The target was a RAMA domain-containing protein from Alphaproteobacteria, possibly a single domain of a larger chain, and the binder was a nanobody.

Target sequence: MLRPGEVLTSVNGKAAKVRADGTLVADGVNGSIHQVGAALEGAPSCNGWTYWCFRRDGRVVPIDVLRQQLRAEMAERPG

Starting nanobody: EVQLVESGGGLVQTGDSLRLSCAASGSDIDYYSMAWFRQAPGKQRELVARVDPDGNTNYADFAKVRFTISRDTAKQTVYLQMSSLRPEDTAVYYCAVYNIVGSYWGQGTQVTVSS

The predicted pose of the binder on its target:
Amino acid sequence: MLRPGEVLTSVNGKAAKVRADGTLVADGVNGSIHQVGAALEGAPSCNGWTYWCFRRDGRVVPIDVLRQQLRAEMAERPG
Amino acid sequence: EVQLVESGGGLVQTGDSLRLSCAASGSDIDYYSMAWFRQAPGKQRELVARVDPDGNTNYADFAKVRFTISRDTAKQTVYLQMSSLRPEDTAVYYCAVYNIVGSYWGQGTQVTVSS
């Protein structure tokens, strides 16, 4: 999962910082990964899971890989 | 930190309806995807339904027609409306929320559907 303070980027050169509650902040805009992406692109909606990317092991990849990992863990992990 | 408390479970008869509630505190549910899972005795936990912050929903095949997930931002509560209940729906139902920084689970609420 991402840590507060990590910076996410888009292919369009936009950047946003992760907050502790999982929202993003960028250029006076804050909200979910979807809301901030939509606001920065001037669009009515945005799929933040594929719009935002992060750096792992020298590669820039969409945060959607984290969603897939999380969903698998939620279905498999006993309490 | 988000805390989740499920309620609304119980013993009902085949064909009955039941609404489960999941009250959230500690953060705004608009910042999370939310899901219901269930686990029947001797079976693996399985997704029932999820809803993303933009309102998009996804349902397991067994739930597509009979169950509806929804949320009420003013009450900070997620619901699972279950209709036409069958004995095979008997399980503990868990509420969960998740986003890019983590996930949180409720304690579960028992639903038992008799013949």
């Amino acid at each position: 999962m991402l840590r507060p303070g990590e910076v996410l980027t888009s292919v369009n050169g936009k950047a946003a910082k992760v907050r502790a509650d999982g929202t993003l902040v960028a250029d006076g805009v804050n909200g979910s990964i979807h809301q901030v992406g939509a606001a920065l692109e001037g669009a009515p909606s945005c799929n933040g899971w594929t719009y935002w990317c992060f750096r792992r092991d020298g590669r820039v990849v969409p945060i959607d890989v984290l969603r897939q990992q999380l969903r698998a863990e939620m279905a498999e992990r006993p309490g | 930190e988000v805390q989740l408390v499920e309620s609304g479970g119980g013993l009902v008869q085949t064909g009955d309806s039941l609404r489960l509630s999941c009250a959230a505190s500690g953060s705004d549910i608009d910042y999370y995807s939310m899901a219901w899972f269930r686990q029947a005795p001797g079976k693996q936990r399985e997704l029932v339904a999820r809803v993303d912050p933009d309102g998009n929903t996804n349902y397991a095949d067994f739930a597509k027609v009979r169950f509806t997930i929804s949320r009420d931002t003013a009450k900070q509560t997620v619901y699972l409306q279950m209709s036409s209940l069958r004995p095979e729906d008997t399980a503990v139902y868990y509420c969960a929320v998740y986003n890019i920084v983590g996930s949180y689970w409720g304690q579960g609420t028992q639903v038992t559907v008799s013949s």

Residues are numbered sequentially along each chain, without an antibody scheme. All structures and binding outcomes here came from computation, and none was measured.

The site combined a hydrophobic patch around the target's Leu2, Val18, Gly22, Ile33 and Trp49, a loop carrying Asp21, and a helix presenting Arg67, Leu70, Arg71 and Met74. The nanobody began with Ile100 of CDR3 on the patch, and Tyr98 and the framework's Phe37 and Trp105 against the helix. Each step swapped binder residues in the parent sequence, the best design up to that point.

## Step 1: Ser27 and Tyr31

Against the parent sequence, glycine in place of Ser27 with serine in place of Tyr31 likely lost on binding. In CDR1, Ser27 had grazed the target's Asp21, while Tyr31 lay against Asp21 and Thr23. The variant could not be placed reliably on the target. Losing the ring or loosening the loop with glycine could each have been responsible.

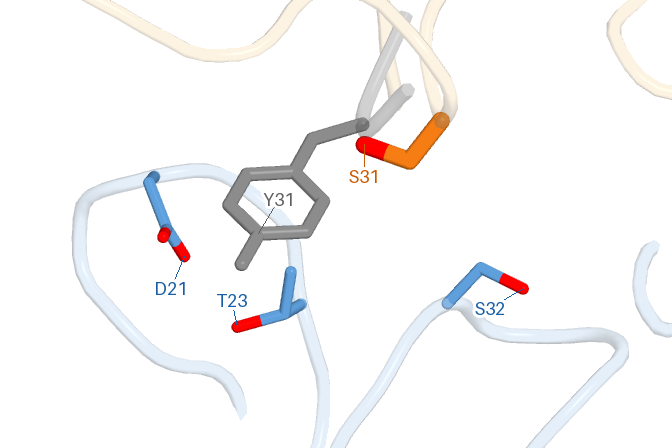
Serine in place of Tyr31 near the target's Asp21, Thr23 and Ser32, with the old side chain gray, the new one orange and target residues blue. Dashes in these pictures mark polar contacts in a single prediction; a bond that most other predictions lack is treated as absent in the text.

## Step 2: Tyr98

Predicted binding with arginine in place of Tyr98 was weaker. This CDR3 ring had rested on the target's Leu70 and Met74, and no convincing complex emerged without it. Arginine probably suited that greasy surface poorly, while also bringing positive charge toward an arginine-bearing helix.

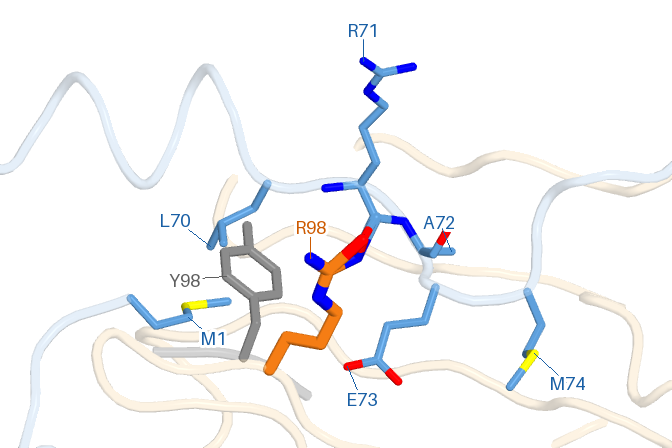
Arginine in place of Tyr98, with the target's Leu70, Arg71 and Met74.

## Step 3: Ser33

Once threonine was introduced in place of Ser33, the modelled interaction persisted essentially unaltered. Neither side chain at this CDR1 position kept steady contact with the target, so the extra methyl apparently had little to gain or disturb. The parent stayed as it was.

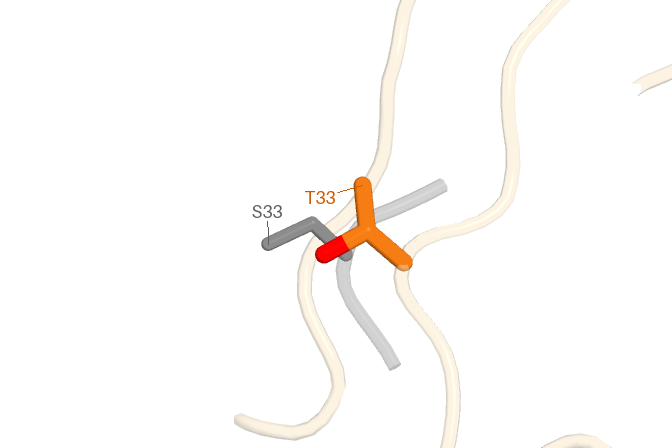
Threonine in place of Ser33, with no target residue near enough to draw.

## Step 4: Ser27 and Ser103

With threonine in place of Ser27 and arginine in place of Ser103, the predicted grip was looser than before. The serines had only brushed the target, Ser27 at Asp21 and Ser103, in CDR3, at Leu70. The variant's position was uncertain. A long cation beside the helix was a plausible liability, though the swaps were not separated.

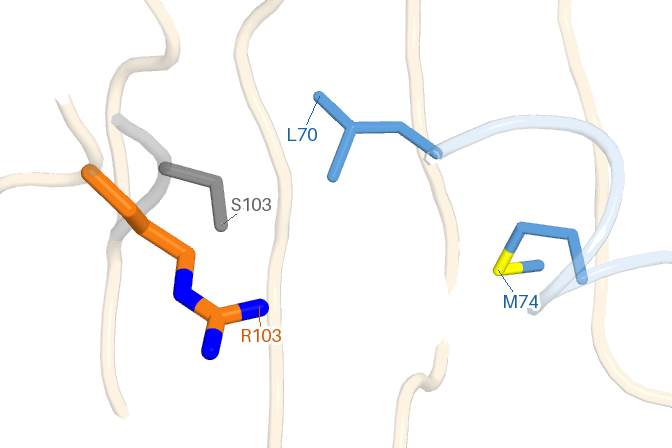
Arginine in place of Ser103, with the target's Leu70 and Met74.

## Step 5: Tyr98 and Ile100

Phenylalanine in place of Tyr98, together with asparagine in place of Ile100, likely lost to the parent on binding, and gave no dependable binding mode. Ile100 had nestled among the target's Leu2, Val18, Gly22, Ile33 and Trp49, with a main-chain hydrogen bond to Leu2. Burying a polar amide there seemed costlier than removing the hydroxyl from the ring on Leu70 and Met74, but neither was tested alone.

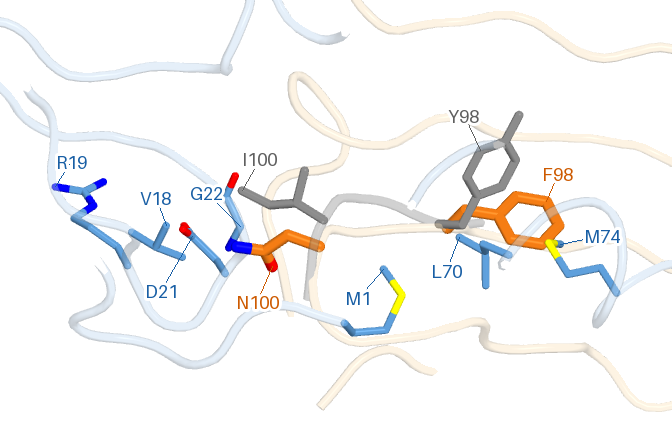
Asparagine in place of Ile100 and phenylalanine in place of Tyr98, laid onto the earlier design's pose, with the target's Val18, Gly22, Leu70 and Met74.

## Step 6: Asn56

Computed binding with aspartate in place of Asn56 was stronger, and this became the parent sequence. Neither residue at this CDR2 position held a steady target contact. Elsewhere, the binder's Asp52 gained a salt bridge to the target's Arg67, Ser103 settled against Met74, and Tyr31 traded Asp21 for Ser32. Extra negative charge may have drawn CDR2 toward the helix's arginines and slightly reseated the nanobody.

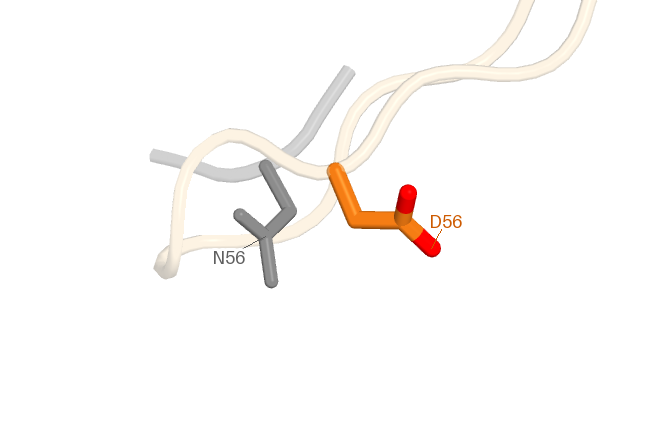
Aspartate in place of Asn56, with no target residue within drawing range.

## Step 7: Asp28 and Tyr31

Once asparagine went in place of Asp28 and phenylalanine in place of Tyr31, the predicted interaction weakened sharply, leaving no trustworthy complex. Tyr31 had leaned on the target's Thr23 and Ser32, whereas Asp28, also in CDR1, had no steady partner. A hydroxyl and a negative charge disappeared together, and this step could not say which mattered.

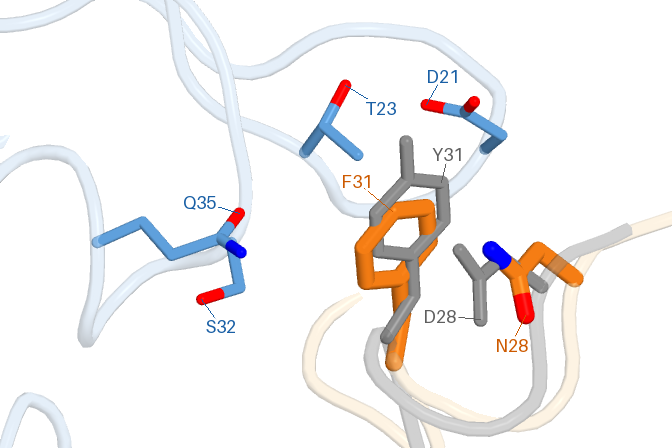
Phenylalanine in place of Tyr31 and asparagine in place of Asp28, with the target's Asp21, Thr23, Ser32 and Gln35.

## Step 8: Tyr98

With arginine in place of Tyr98, now on the Asp56 parent, the modelled grip was far looser than before. The ring's contacts with the target's Leu70 and Met74 gave way to an unresolved placement. The more acidic CDR2 evidently did not make this swap tolerable.

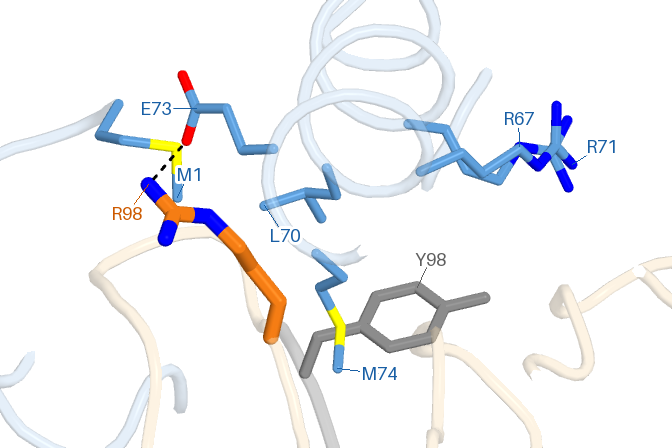
Arginine in place of Tyr98, with the target's Arg67, Leu70, Arg71 and Met74.

## Step 9: Tyr31

Against the parent, phenylalanine in place of Tyr31 likely tied on binding. The ring stayed on the target's Thr23 but let go of Ser32, so the hydroxyl looked dispensable. That pointed to the Asp28 swap, alone or in combination, as the trouble in step 7, although contacts did not explain why. The parent kept its tyrosine.

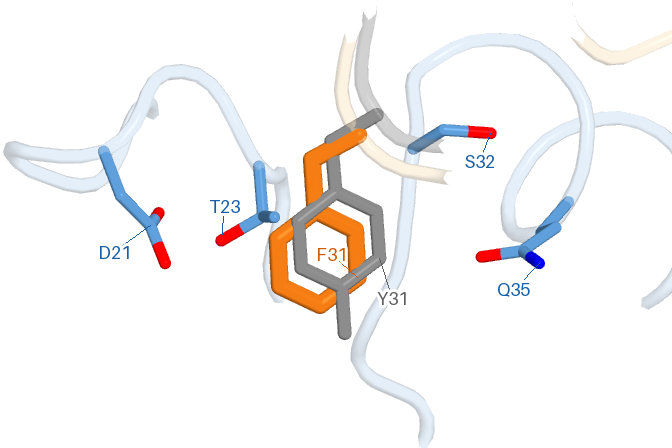
Phenylalanine in place of Tyr31, with the target's Asp21, Thr23, Ser32 and Gln35.

## Step 10: Tyr98

Binding with alanine in place of Tyr98 was predicted to be much weaker, with no credible arrangement of the two chains. A methyl could hardly cover the target's Leu70 and Met74 as the ring had. Since alanine is neutral, charge alone could not explain this position's sensitivity; the broad aromatic surface itself probably mattered.

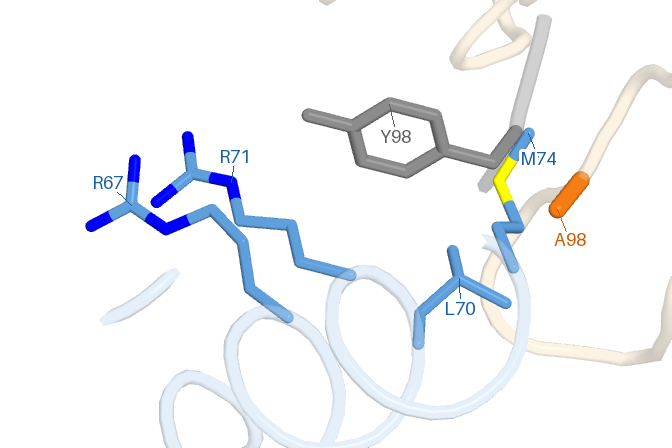
Alanine in place of Tyr98, with the target's Arg67, Leu70, Arg71 and Met74.

## Step 11: Tyr31 and Tyr98

Once phenylalanine was put in place of Tyr31 and arginine in place of Tyr98, the computed interaction weakened greatly. Neither the CDR1 contact with the target's Thr23 nor the CDR3 contact with its helix could be modelled reliably. The single swaps implicated arginine, which had done comparable damage alone, while phenylalanine had been neutral.

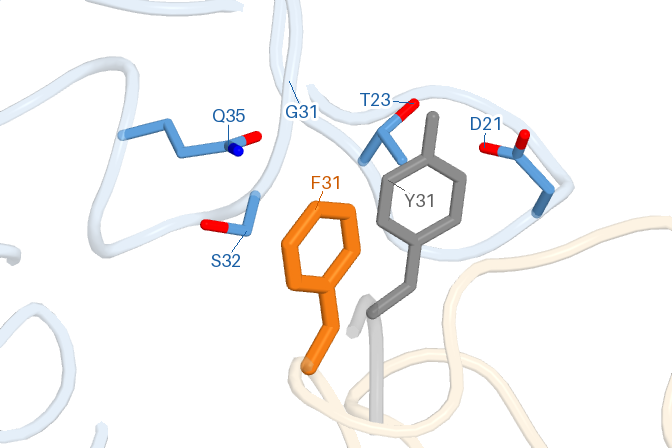
Phenylalanine in place of Tyr31, with the target's Asp21, Thr23, Ser32 and Gln35.

## Step 12: Thr57 and Tyr98

With isoleucine in place of Thr57 and arginine in place of Tyr98, the expected grip was much looser than before, and the pose was indeterminate. Thr57, in CDR2, had made no lasting target contact. Taking the ring off the target's Leu70 and Met74 was enough to account for the loss, masking any effect of isoleucine.

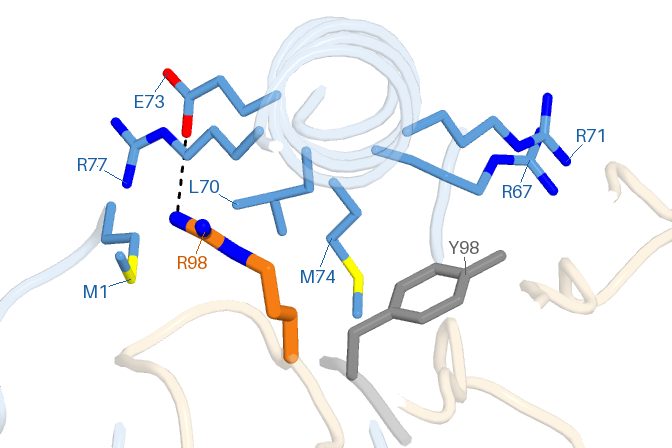
Arginine in place of Tyr98, with the target's Leu70, Arg71, Met74 and Arg77.

## Step 13: Tyr32 and Thr57

Phenylalanine in place of Tyr32, paired with isoleucine in place of Thr57, likely won on binding against the parent, and both were carried forward. Phe32 skimmed the target's Asp21 just as the CDR1 tyrosine had, and Ile57, like threonine, found no steady partner. The contacts did not explain the gain. Either swap might have steadied its own loop.

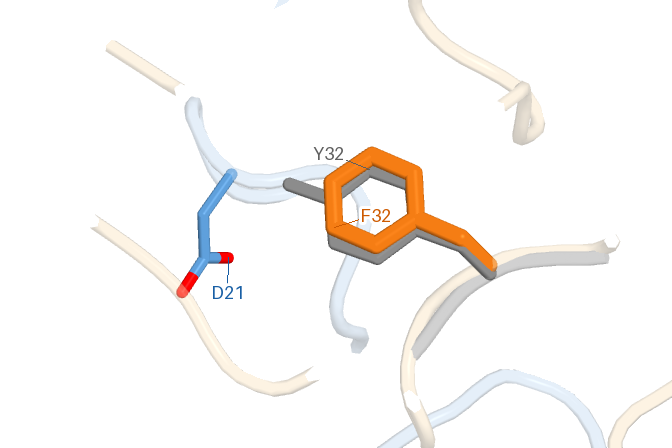
Phenylalanine in place of Tyr32, with the target's Asp21.

## Step 14: Asp54 and Asn58

Predicted binding with threonine in place of Asp54 and aspartate in place of Asn58 was stronger, making this the new parent. Thr54 rested against the target's His34, where aspartate had made no steady contact; position 58 remained without one. The binder's Arg45 picked up the target's Pro78, while Phe37 lost Ala75 and Asp52 lost a salt bridge to Arg71. Together the swaps added packing while preserving CDR2's net charge, a plausible benefit that could not be assigned to either alone.

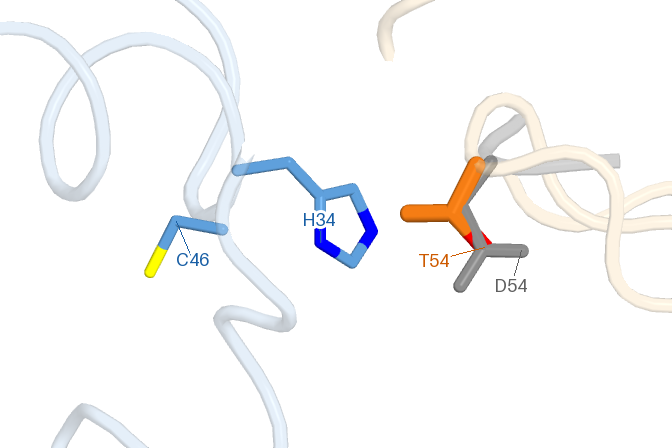
Threonine in place of Asp54, with the target's His34 and Cys46.

## Step 15: Asp30 and Asp52

Once valine was introduced in place of Asp30 and asparagine in place of Asp52, the modelled interaction weakened severely, and the nanobody had no well-defined seat. Asp30, in CDR1, had lightly touched the target's Ser32 and Gln35, while Asp52 formed the salt bridge to Arg67. A neutral amide cannot supply that ion pair, making it the likelier cause, though both swaps removed negative charge.

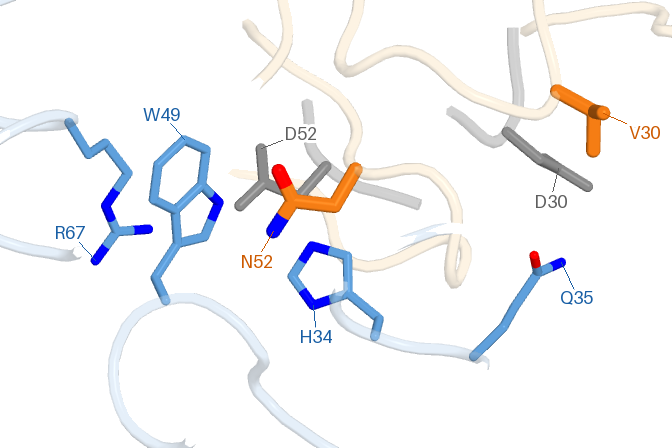
Asparagine in place of Asp52 and valine in place of Asp30, with the target's His34, Gln35, Trp49 and Arg67.

## Step 16: Ile100 and Val101

With methionine in place of Ile100 and threonine in place of Val101, the predicted grip was far looser than before. Met100 kept isoleucine's hydrophobic partners and the main-chain bond to the target's Leu2, and the binder's Asp52 even regained Arg71. Thr101, however, exchanged valine's snug contact with Gly22 for glancing ones along the target's Met1, Leu2 and Val18 through Gly22. Methionine's flexibility or threonine's polarity may have spoiled the fit.

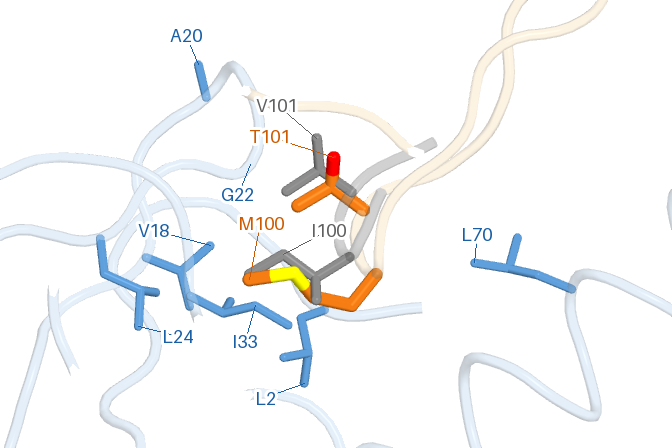
Methionine in place of Ile100 and threonine in place of Val101, with the target's Leu2, Val18, Gly22 and Ile33.

## Step 17: Asp58 and Val101

Against the parent, glutamate in place of Asp58 with phenylalanine in place of Val101 likely lost heavily on binding. Glu58 kept the charge and still had no steady partner. Phe101 spread beyond the target's Gly22 onto Leu2, Arg3, Pro4, Val18 and Ala20. Those broader contacts did not explain the loss; the bulky ring may have strained CDR3, but glutamate could not be excluded.

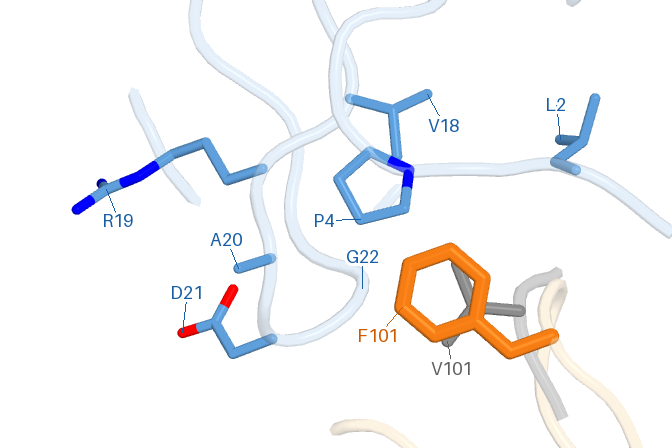
Phenylalanine in place of Val101, with the target's Leu2, Pro4, Val18, Ala20 and Gly22.

## What the target wanted

The best design came from step 14, carrying Phe32, Thr54, Asp56, Ile57 and Asp58. Its predicted binding was far better than the start's, with a confidently modelled interface.

Final nanobody: EVQLVESGGGLVQTGDSLRLSCAASGSDIDYFSMAWFRQAPGKQRELVARVDPTGDIDYADFAKVRFTISRDTAKQTVYLQMSSLRPEDTAVYYCAVYNIVGSYWGQGTQVTVSS

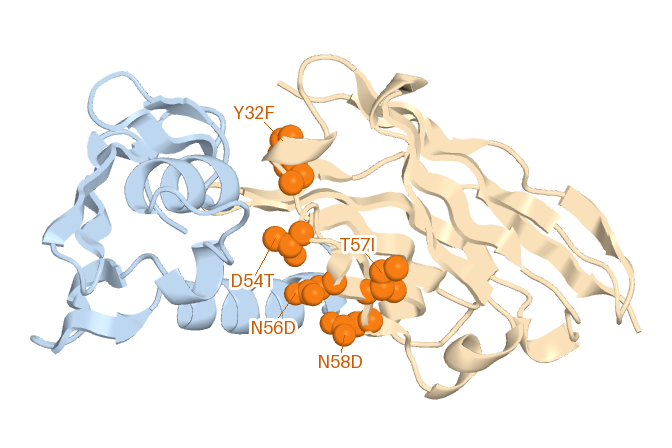
The whole final complex, with the target pale blue, the binder pale orange and side chains that differ from the start as orange spheres.

The predictions favored leaving CDR3 intact: an aromatic residue at 98 over the target's Leu70 and Met74, and compact, branched hydrophobic residues at 100 and 101 on the patch around Gly22, although those two were changed only in paired swaps. Hydrogen bonds from the binder's Ile100 and Asn99 reached the backbone of the target's Leu2 and Asp21. The binder's Phe37, Ser103 and Trp105 surrounded Met74, and Arg45 bonded to its backbone.

Around that core, they favored an acidic CDR2, with Asp52 paired to the target's Arg67 and Asp56 nearby, along with Thr54 against His34. Either tyrosine or phenylalanine served at binder position 31. The clearest things to avoid were arginine or alanine at 98. Less certainly, the predictions also disfavored arginine at 103, polar residues at 100 or 101, extra bulk at 101, and neutralizing the binder's Asp28, Asp30 or Asp52.